# Redesigning an antibody against a Pasteurellaceae ANR family transcriptional regulator

Target: MDEKEQKHKEVAEKAAETERNGDYEKAARYWTKASLLTAKSAEFNWCNARSQFCQRMATRPFTGASK

Starting Fv, with heavy (H:) and light (L:) chains each numbered sequentially: VH: EVQLVESGGGLVQPGGSLRLSCATSGYTFDDYVIHWMRQAPGKGLEWVAGIIPYSGRTSHNQRFMDRFTISVDKSTSTAYMQMNSLRAEDTAVYYCARGSLLEEDGNVGALAVWGQGTLVTVSS VL: DIQMTQSPSSLSASVGDRVTITCRASQDILSFLNWYQQKPGKAPKLLIYYAKSLQSGVPSRFSGSGSGTDYTLTISSLQPEDFATYYCQQNLNNKSTFGQGTKVEIK

Computed backbone of the complex, before any changes:
């Protein structure tokens, strides 16, 4: 396994955990980094979509983001 | 010794083309991103484009998208920027720089190593 | 596209002064903000990455702060070698924008 693809997997897992904990600003940063570490288009698109979702959640002043 | 060396600059007429090279050495080419910046005389820094050699993905400043293209040759660890339809306002020093993909803190776009720059002059 | 507005455009200061330079982004950039120093005829030098982290080999008188849209570079006690132009750079979403620069001149 390429070192970058292994790191991609680790960072994506951290992004998902951070998102589950409600820290959307930090999760968006991890999802963005994960997207840059893979050559696989499906993984890139997924991580990028999650990053965009988390970015929207981090900037919503009232819509359920607790942290 | 990590080195990035730009070349291919020079004097060109308006409407002309140039291909810039960023020859890299002293590190694993696939482990870093490469970005191109420019700086017109007396002016500030402007980001032009970036490429991730590992995936081949690029990003571009929309200001240059139709005229400037970037690529890499992994076998020679070299990045390229093809500049077409050059104008007087494209006169600048052009830099390449690298950022890490693998650093723990997620800082993939911070540009810690720069080349010396290559001058492009677009003039009649 | 994300715009970066840097202020002031220039300033004059004396050795020993505390210098503060600010950068404002047109949207939240999630601390994807870096600071560079550039001296005439030289390539830029990375000082601060990820808003607050000091690059290896950079003196501790340089520090970064801020989050969201507002970021600051501080030089706690200006030294003769610090007279230069300083740039901020955002790099959110694999794109990049530089501020217009701040020239720090000797008073």
């Amino acid at each position: 396994m390429d070192e970058k693809e292994q790191k991609h997997k680790e960072v994506a897992e951290k992004a998902a955990e951070t998102e589950r904990n409600g820290d959307y600003e930090k999760a968006a940063r991890y999802w963005t980094k994960a997207s840059l570490l893979t050559a696989k288009s499906a993984e890139f698109n997924w991580c990028n979509a999650r990053s965009q979702f988390c970015q929207r959640m981090a900037t919503r002043p009232f819509t359920g983001a607790s942290k | 010794e990590v080195q990035l060396v730009e070349s291919g600059g020079g004097l060109v007429q308006p409407g002309g083309s140039l291909r810039l090279s960023c020859a890299t050495s002293g590190y694993t080419f696939d482990d870093y991103v490469i970005h191109w910046m420019r700086q017109a005389p007396g002016k500030g820094l402007e980001w032009v484009a970036g490429i991730i050699p590992y995936s081949g993905r690029t990003s571009h400043n929309q200001r240059f998208m139709d005229r400037f293209t970037i690529s890499v040759d992994k076998s020679t660890s070299t990045a390229y920027m093809q500049m077409n339809s050059l104008r007087a306002e494209d006169t600048a020093v052009y830099y390449c720089a690298r950022g890490s993909l693998l650093e723990e803190d997620g800082n993939v776009g911070a540009l810690a190593v720069w080349g010396q720059g290559t001058l492009v002059t677009v003039s009649s | 596209d994300i715009q970066m507005t840097q202020s002031p455009s220039s300033l004059s200061a004396s050795v020993g002064d505390r210098v503060t330079i600010t950068c404002r982004a047109s949207q939240d950039i999630l601390s994807f903000l870096n600071w560079y120093q550039q001296k005439p005829g030289k390539a830029p030098k990375l000082l601060i990455y990820y808003a607050k982290s000091l690059q290896s080999g950079v003196p501790s008188r340089f520090s970064g702060s801020g989050s969201g849209t507002d970021y600051t570079l501080t030089i706690s006690s200006l030294q003769p070698e610090d007279f230069a132009t300083y740039y901020c750079q955002q790099n959110l979403n694999n794109k990049s924008t530089f501020g217009q620069g701040t020239k720090v001149e000797i008073k």

Every structure and binding change here is a computer prediction, not an experimental observation.

## N to S at position L:93

Q: L:N93 hydrogen-bonds to target Q55. What happens with serine there?

A: The variant scores far below its parent, the starting design, and cannot be placed reliably on the target. Serine may be too short to reach Q55.

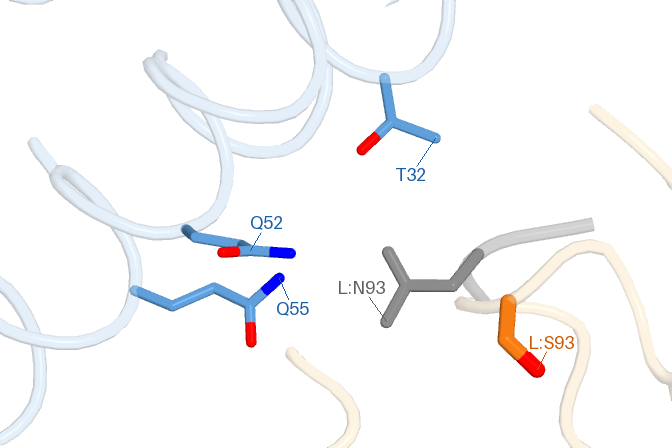
N to S at position L:93 near target T32, Q52 and Q55, with the old side chain gray, the new one orange and the target blue. These views use one predicted model apiece and draw its polar contacts as dashes; a bond that most other predictions lack is treated as absent in the text.

## D to W at position H:31

Q: H:D31 forms a salt bridge with target K4 but sits near the like-charged E3. How does tryptophan compare?

A: Predicted affinity falls. The ring lies against target E3, K4, K7 and L37, and H:D30 takes over the bridge to K4. The added surface apparently does not replace what aspartate provides.

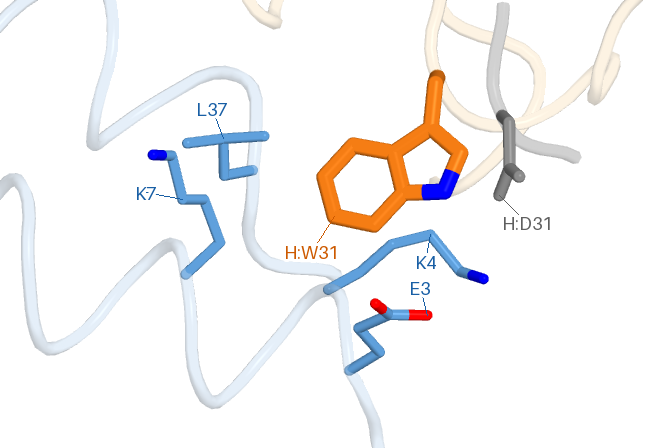
D to W at position H:31, with target E3, K4, K7 and L37.

## S to A at position H:55, L to F at position L:92

Q: H:S55 rests on target A39, and L:L92 grazes Q55. What do alanine and phenylalanine do?

A: Together they are predicted to diminish binding. H:A55 still meets A39 and L:F92 reaches R29, but H:Y54 loses target D2 and L:L30 loses Q55. The larger ring may nudge the antibody aside, though neither change is tested alone.

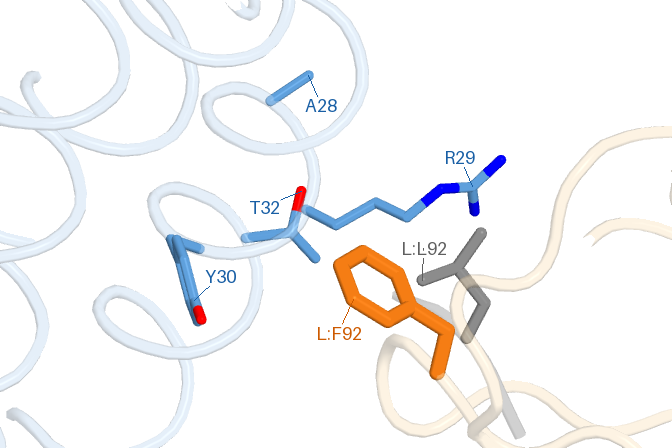
L to F at position L:92, with the old binder overlaid on the new pose, near target A28, R29, Y30 and T32.

## D to W at position H:31, L to N at position H:102

Q: H:D31 pairs with target K4, while H:L102 touches E3 and K4. How do tryptophan and asparagine fare together?

A: They score below the parent. H:W31 touches only K4, H:N102 has no lasting contact, and H:E103 loses its backbone hydrogen bond to target K33. Tryptophan also falls short alone, so asparagine's share is unclear.

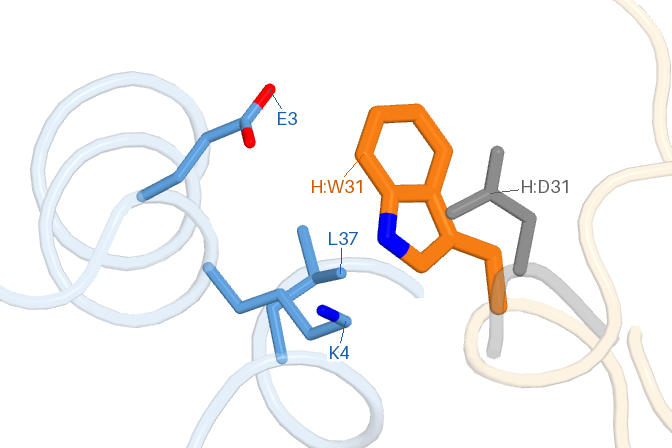
D to W at position H:31, with the old binder overlaid on the new pose, near target E3, K4 and L37.

## L to V at position H:101, G to R at H:106, L to M at L:92, N to T at L:94

Q: H:L101 and L:N94 both contact target L36, while H:G106 brushes K33 and L:L92 brushes Q55. What comes of replacing all four?

A: Predicted affinity falls sharply, and the binding position becomes uncertain. Valine may lose reach toward L36, and arginine may repel K33, but the effects cannot be separated.

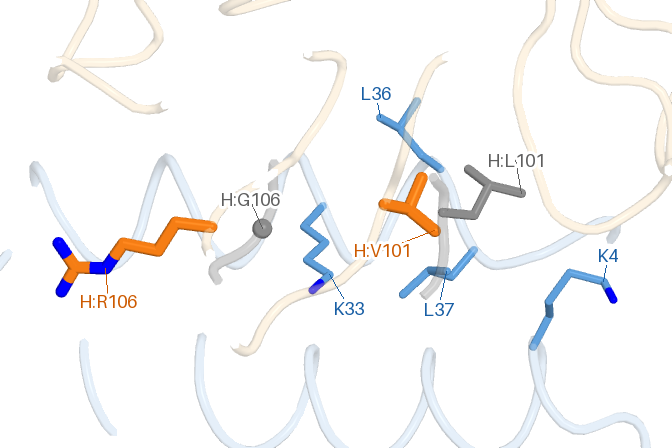
L to V at position H:101 and G to R at H:106, overlaid on the parent's pose, with target K4, K33, L36 and L37.

## D to R at position H:31, R to I at position H:57

Q: H:D31 bridges to target K4, and H:R57 hydrogen-bonds to the T38 backbone while leaning on F44. What if they become arginine and isoleucine?

A: The variant scores far below the parent, with no dependable complex. Either change could be responsible: arginine would put a positive charge beside K4, and isoleucine's side chain cannot hydrogen-bond.

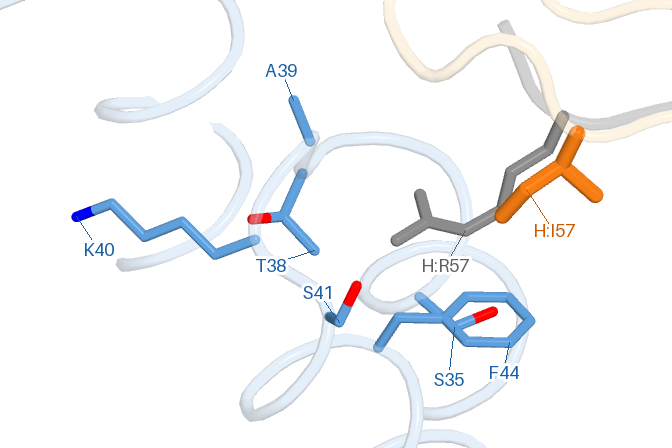
R to I at position H:57, overlaid on the parent's pose, with target S35, T38, A39, K40, S41 and F44.

## D to A at position H:31

Q: H:D31 lies between an attractive target K4 and a repulsive E3. What does trimming it to alanine do?

A: This is predicted to diminish binding greatly, leaving the pose unresolved. The salt bridge probably outweighs the repulsion, and alanine lacks the bulk with which tryptophan may partly compensate.

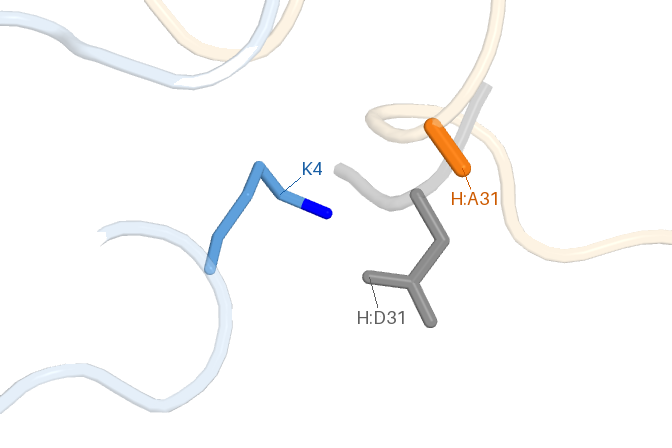
D to A at position H:31, beside target K4.

## Y to F at position H:54

Q: H:Y54 touches target D2, K4, E5, T38 and A39, and hydrogen-bonds to E5. What happens without its hydroxyl?

A: Predicted affinity rises, and this variant becomes the parent. H:F54 leaves D2 and E5 and adds L37, while H:L101 and H:G106 gain backbone hydrogen bonds to target K33. Freed from E5, the ring seems to settle onto a more hydrophobic patch.

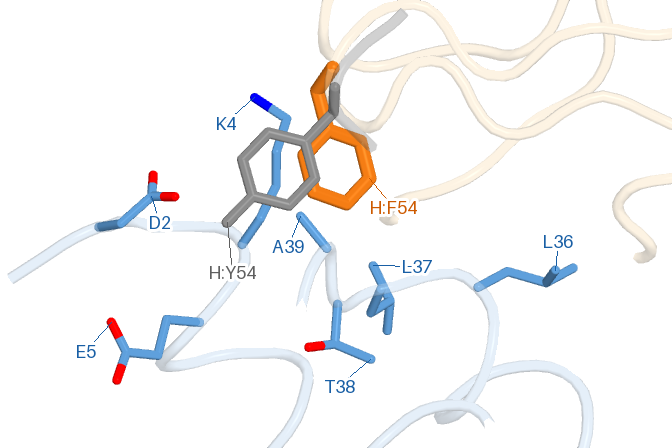
Y to F at position H:54, with target D2, K4, E5, L36, L37, T38 and A39.

## F to E at position H:54, R to T at H:57, L to V at H:101, S to K at L:31

Q: H:F54 covers target K4 and L37 to A39, H:R57 meets T38 and F44, and H:L101 meets K33, L36 and L37. L:S31 hydrogen-bonds to E25. How does this set perform?

A: It scores far below the parent and yields no trustworthy pose. Glutamate plausibly suits the L37 patch poorly, and threonine and valine both shorten contacting side chains.

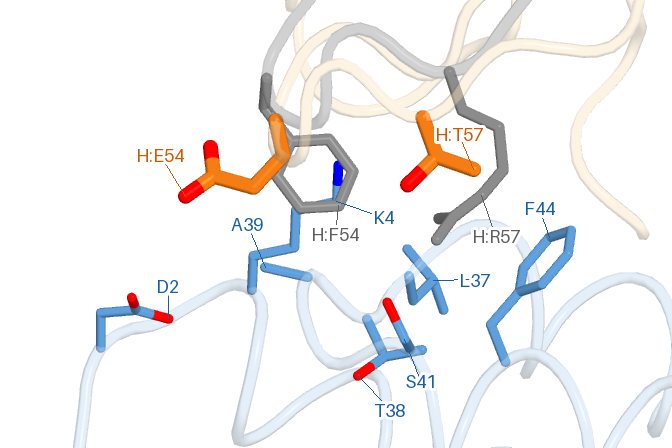
F to E at position H:54 and R to T at H:57, with target D2, K4, L37, T38, A39, S41 and F44.

## D to E at position H:31, I to L at H:52, L to Y at H:101, L to R at L:30

Q: H:D31 pairs with target K4, H:I52 and H:L101 share L36, and L:L30 touches E25 and Q55. What follows when all four change?

A: Modelled affinity drops steeply, and no binding position is convincing. Two changes preserve chemistry, but tyrosine might crowd L36 and arginine brings a charge near target R29. None can be singled out.

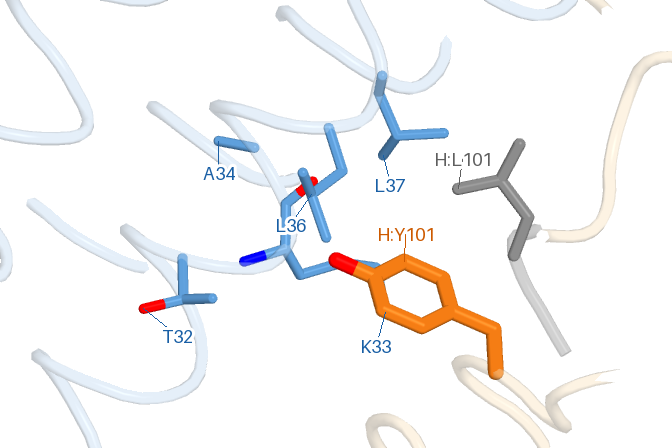
L to Y at position H:101, overlaid on the parent's pose, with target T32, K33, A34, L36 and L37.

## D to A at position H:30, F to I at H:54, L to W at H:101, N to L at L:94

Q: H:D30 skims target K4, while H:F54, H:L101 and L:N94 line the stretch around L36 and L37. What do four hydrophobic replacements do?

A: They are predicted to diminish binding severely, and the antibody's placement is unreliable. This patch may need particular shapes as well as hydrophobicity.

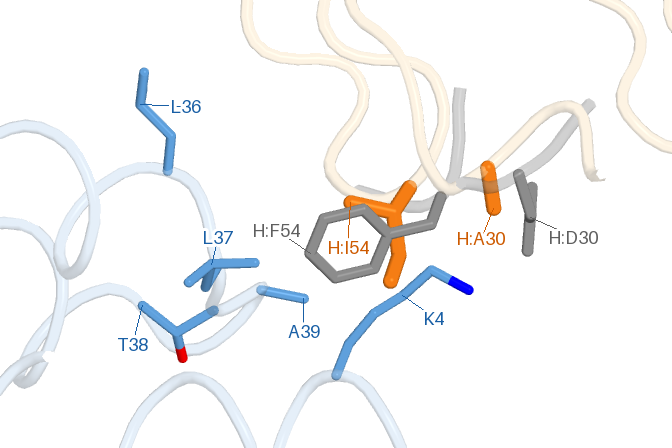
F to I at position H:54 and D to A at H:30, overlaid on the parent's pose, with target K4, L36, L37, T38 and A39.

## S to E at position H:100, N to P at H:107, G to I at H:109, A to M at H:110

Q: In CDR-H3, H:S100 only grazes target K33, and the other three have no steady contact. What does changing them do?

A: The variant scores above the parent and replaces it. H:E100 and H:P107 merely brush K33, and H:I109 and H:M110 stay off the target. Elsewhere, H:E104 bridges to target K7, H:V108 meets T32 and H:D30 gains a backbone hydrogen bond to K4, although H:G106 loses its bond to K33. The set may stabilize a useful loop shape.

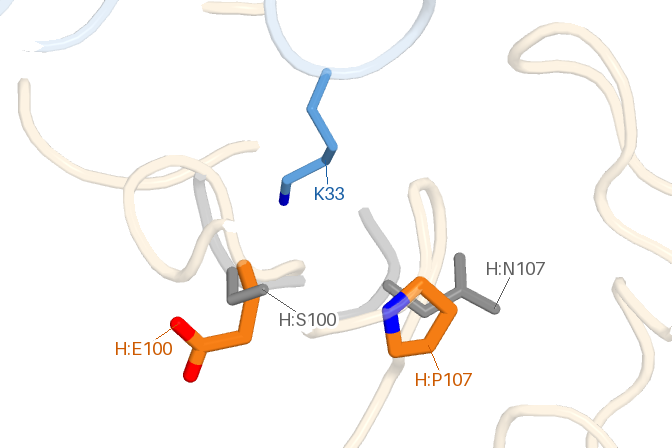
S to E at position H:100 and N to P at H:107, with target K33.

## P to A at position H:53, N to D at position L:91

Q: Neither H:P53 nor L:N91 holds a contact with the target. How does this pair compare?

A: It is predicted to boost binding, and both changes are kept. The new residues also make no steady contact, but H:L102 reaches target K7, H:V108 meets K33, and H:G106 regains its backbone bond there. The effect looks indirect, and the contacts do not reveal its source.

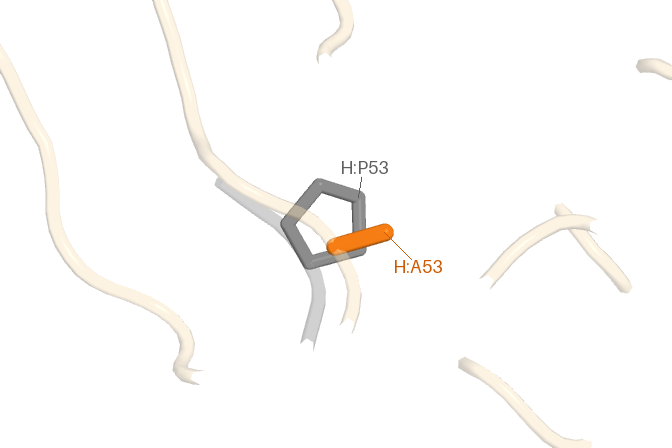
P to A at position H:53, with no target residue close enough to draw.

## S to K at position L:31

Q: L:S31 now just skirts target E25 and R29. What does lysine do here?

A: Predicted affinity holds about level, so the parent stays. L:K31 forms a salt bridge with E25, perhaps offset by the cost of shedding water or by nearby R29.

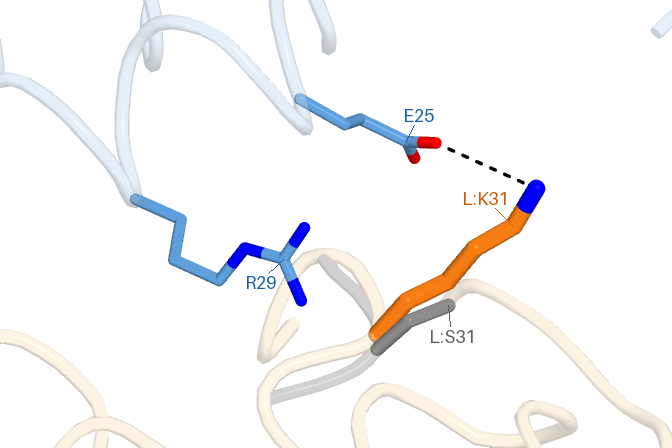
S to K at position L:31, with target E25 and R29.

## R to L at position H:57, L to F at position L:92

Q: H:R57 leans on target F44, and L:L92 on Q55. How do leucine and phenylalanine fare?

A: The variant scores far below the parent. Both contacts survive and H:L57 adds A39, but H:D30 loses its bond to target K4 and H:L102 loses K7. The antibody may shift, though the local contacts do not explain so large a drop.

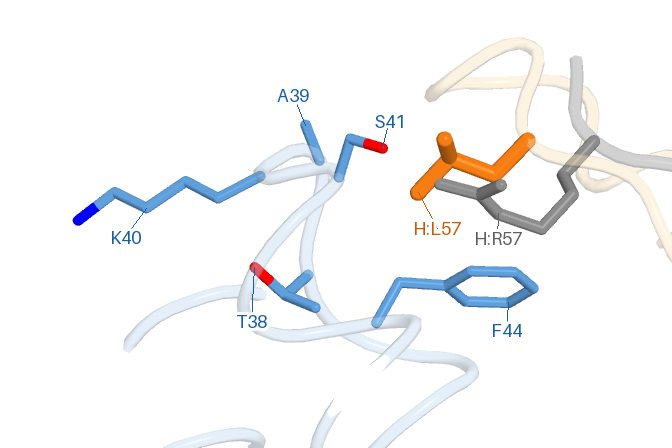
R to L at position H:57, with target T38, A39, K40, S41 and F44.

## S to R at position L:31

Q: L:S31 makes only glancing contact with target E25 and R29. What about arginine?

A: It scores about even with the parent and is not kept. L:R31 bridges to E25, and H:E104 gains a backbone hydrogen bond to target K33. As with lysine, this charge pair seems to add little.

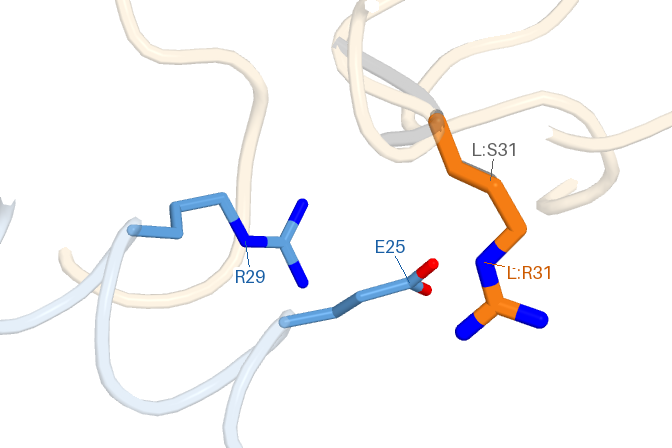
S to R at position L:31, with target E25 and R29.

## The resulting design

The best design carries H:A53, H:F54, H:E100, H:P107, H:I109, H:M110 and L:D91. It scores far above the start, with a confidently modelled interface.

Final sequence: VH: EVQLVESGGGLVQPGGSLRLSCATSGYTFDDYVIHWMRQAPGKGLEWVAGIIAFSGRTSHNQRFMDRFTISVDKSTSTAYMQMNSLRAEDTAVYYCARGELLEEDGPVIMLAVWGQGTLVTVSS VL: DIQMTQSPSSLSASVGDRVTITCRASQDILSFLNWYQQKPGKAPKLLIYYAKSLQSGVPSRFSGSGSGTDYTLTISSLQPEDFATYYCQQDLNNKSTFGQGTKVEIK

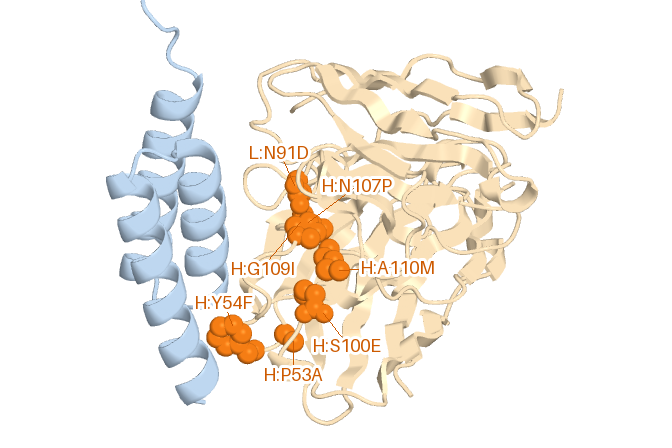
The final complex, with the target pale blue, the binder pale orange and changed side chains as orange spheres.

## What this target wants

The predictions favor a hydrophobic cover for target L36 and L37, built from H:I52, H:F54 and H:L101, with L:N94 alongside. Phenylalanine outperforms tyrosine at H:54.

Around that patch, they favor acids facing the target's lysines: H:D31 for K4, and H:E104 for K7 and K14. The CDR-H3 backbone hydrogen-bonds to target K33, and changes with little direct contact can help, possibly by shaping the loops. On the light chain, L:N93 supplies an amide for target Q52 and Q55, while L:F32 and L:Y50 lay aromatic rings against R29.

The predictions argue against shortening L:N93 or replacing H:D31. Every variant altering H:R57, H:L101 or L:L92 also scores lower, though always with other changes present. A positive charge at L:31 makes a salt bridge but brings no clear predicted gain.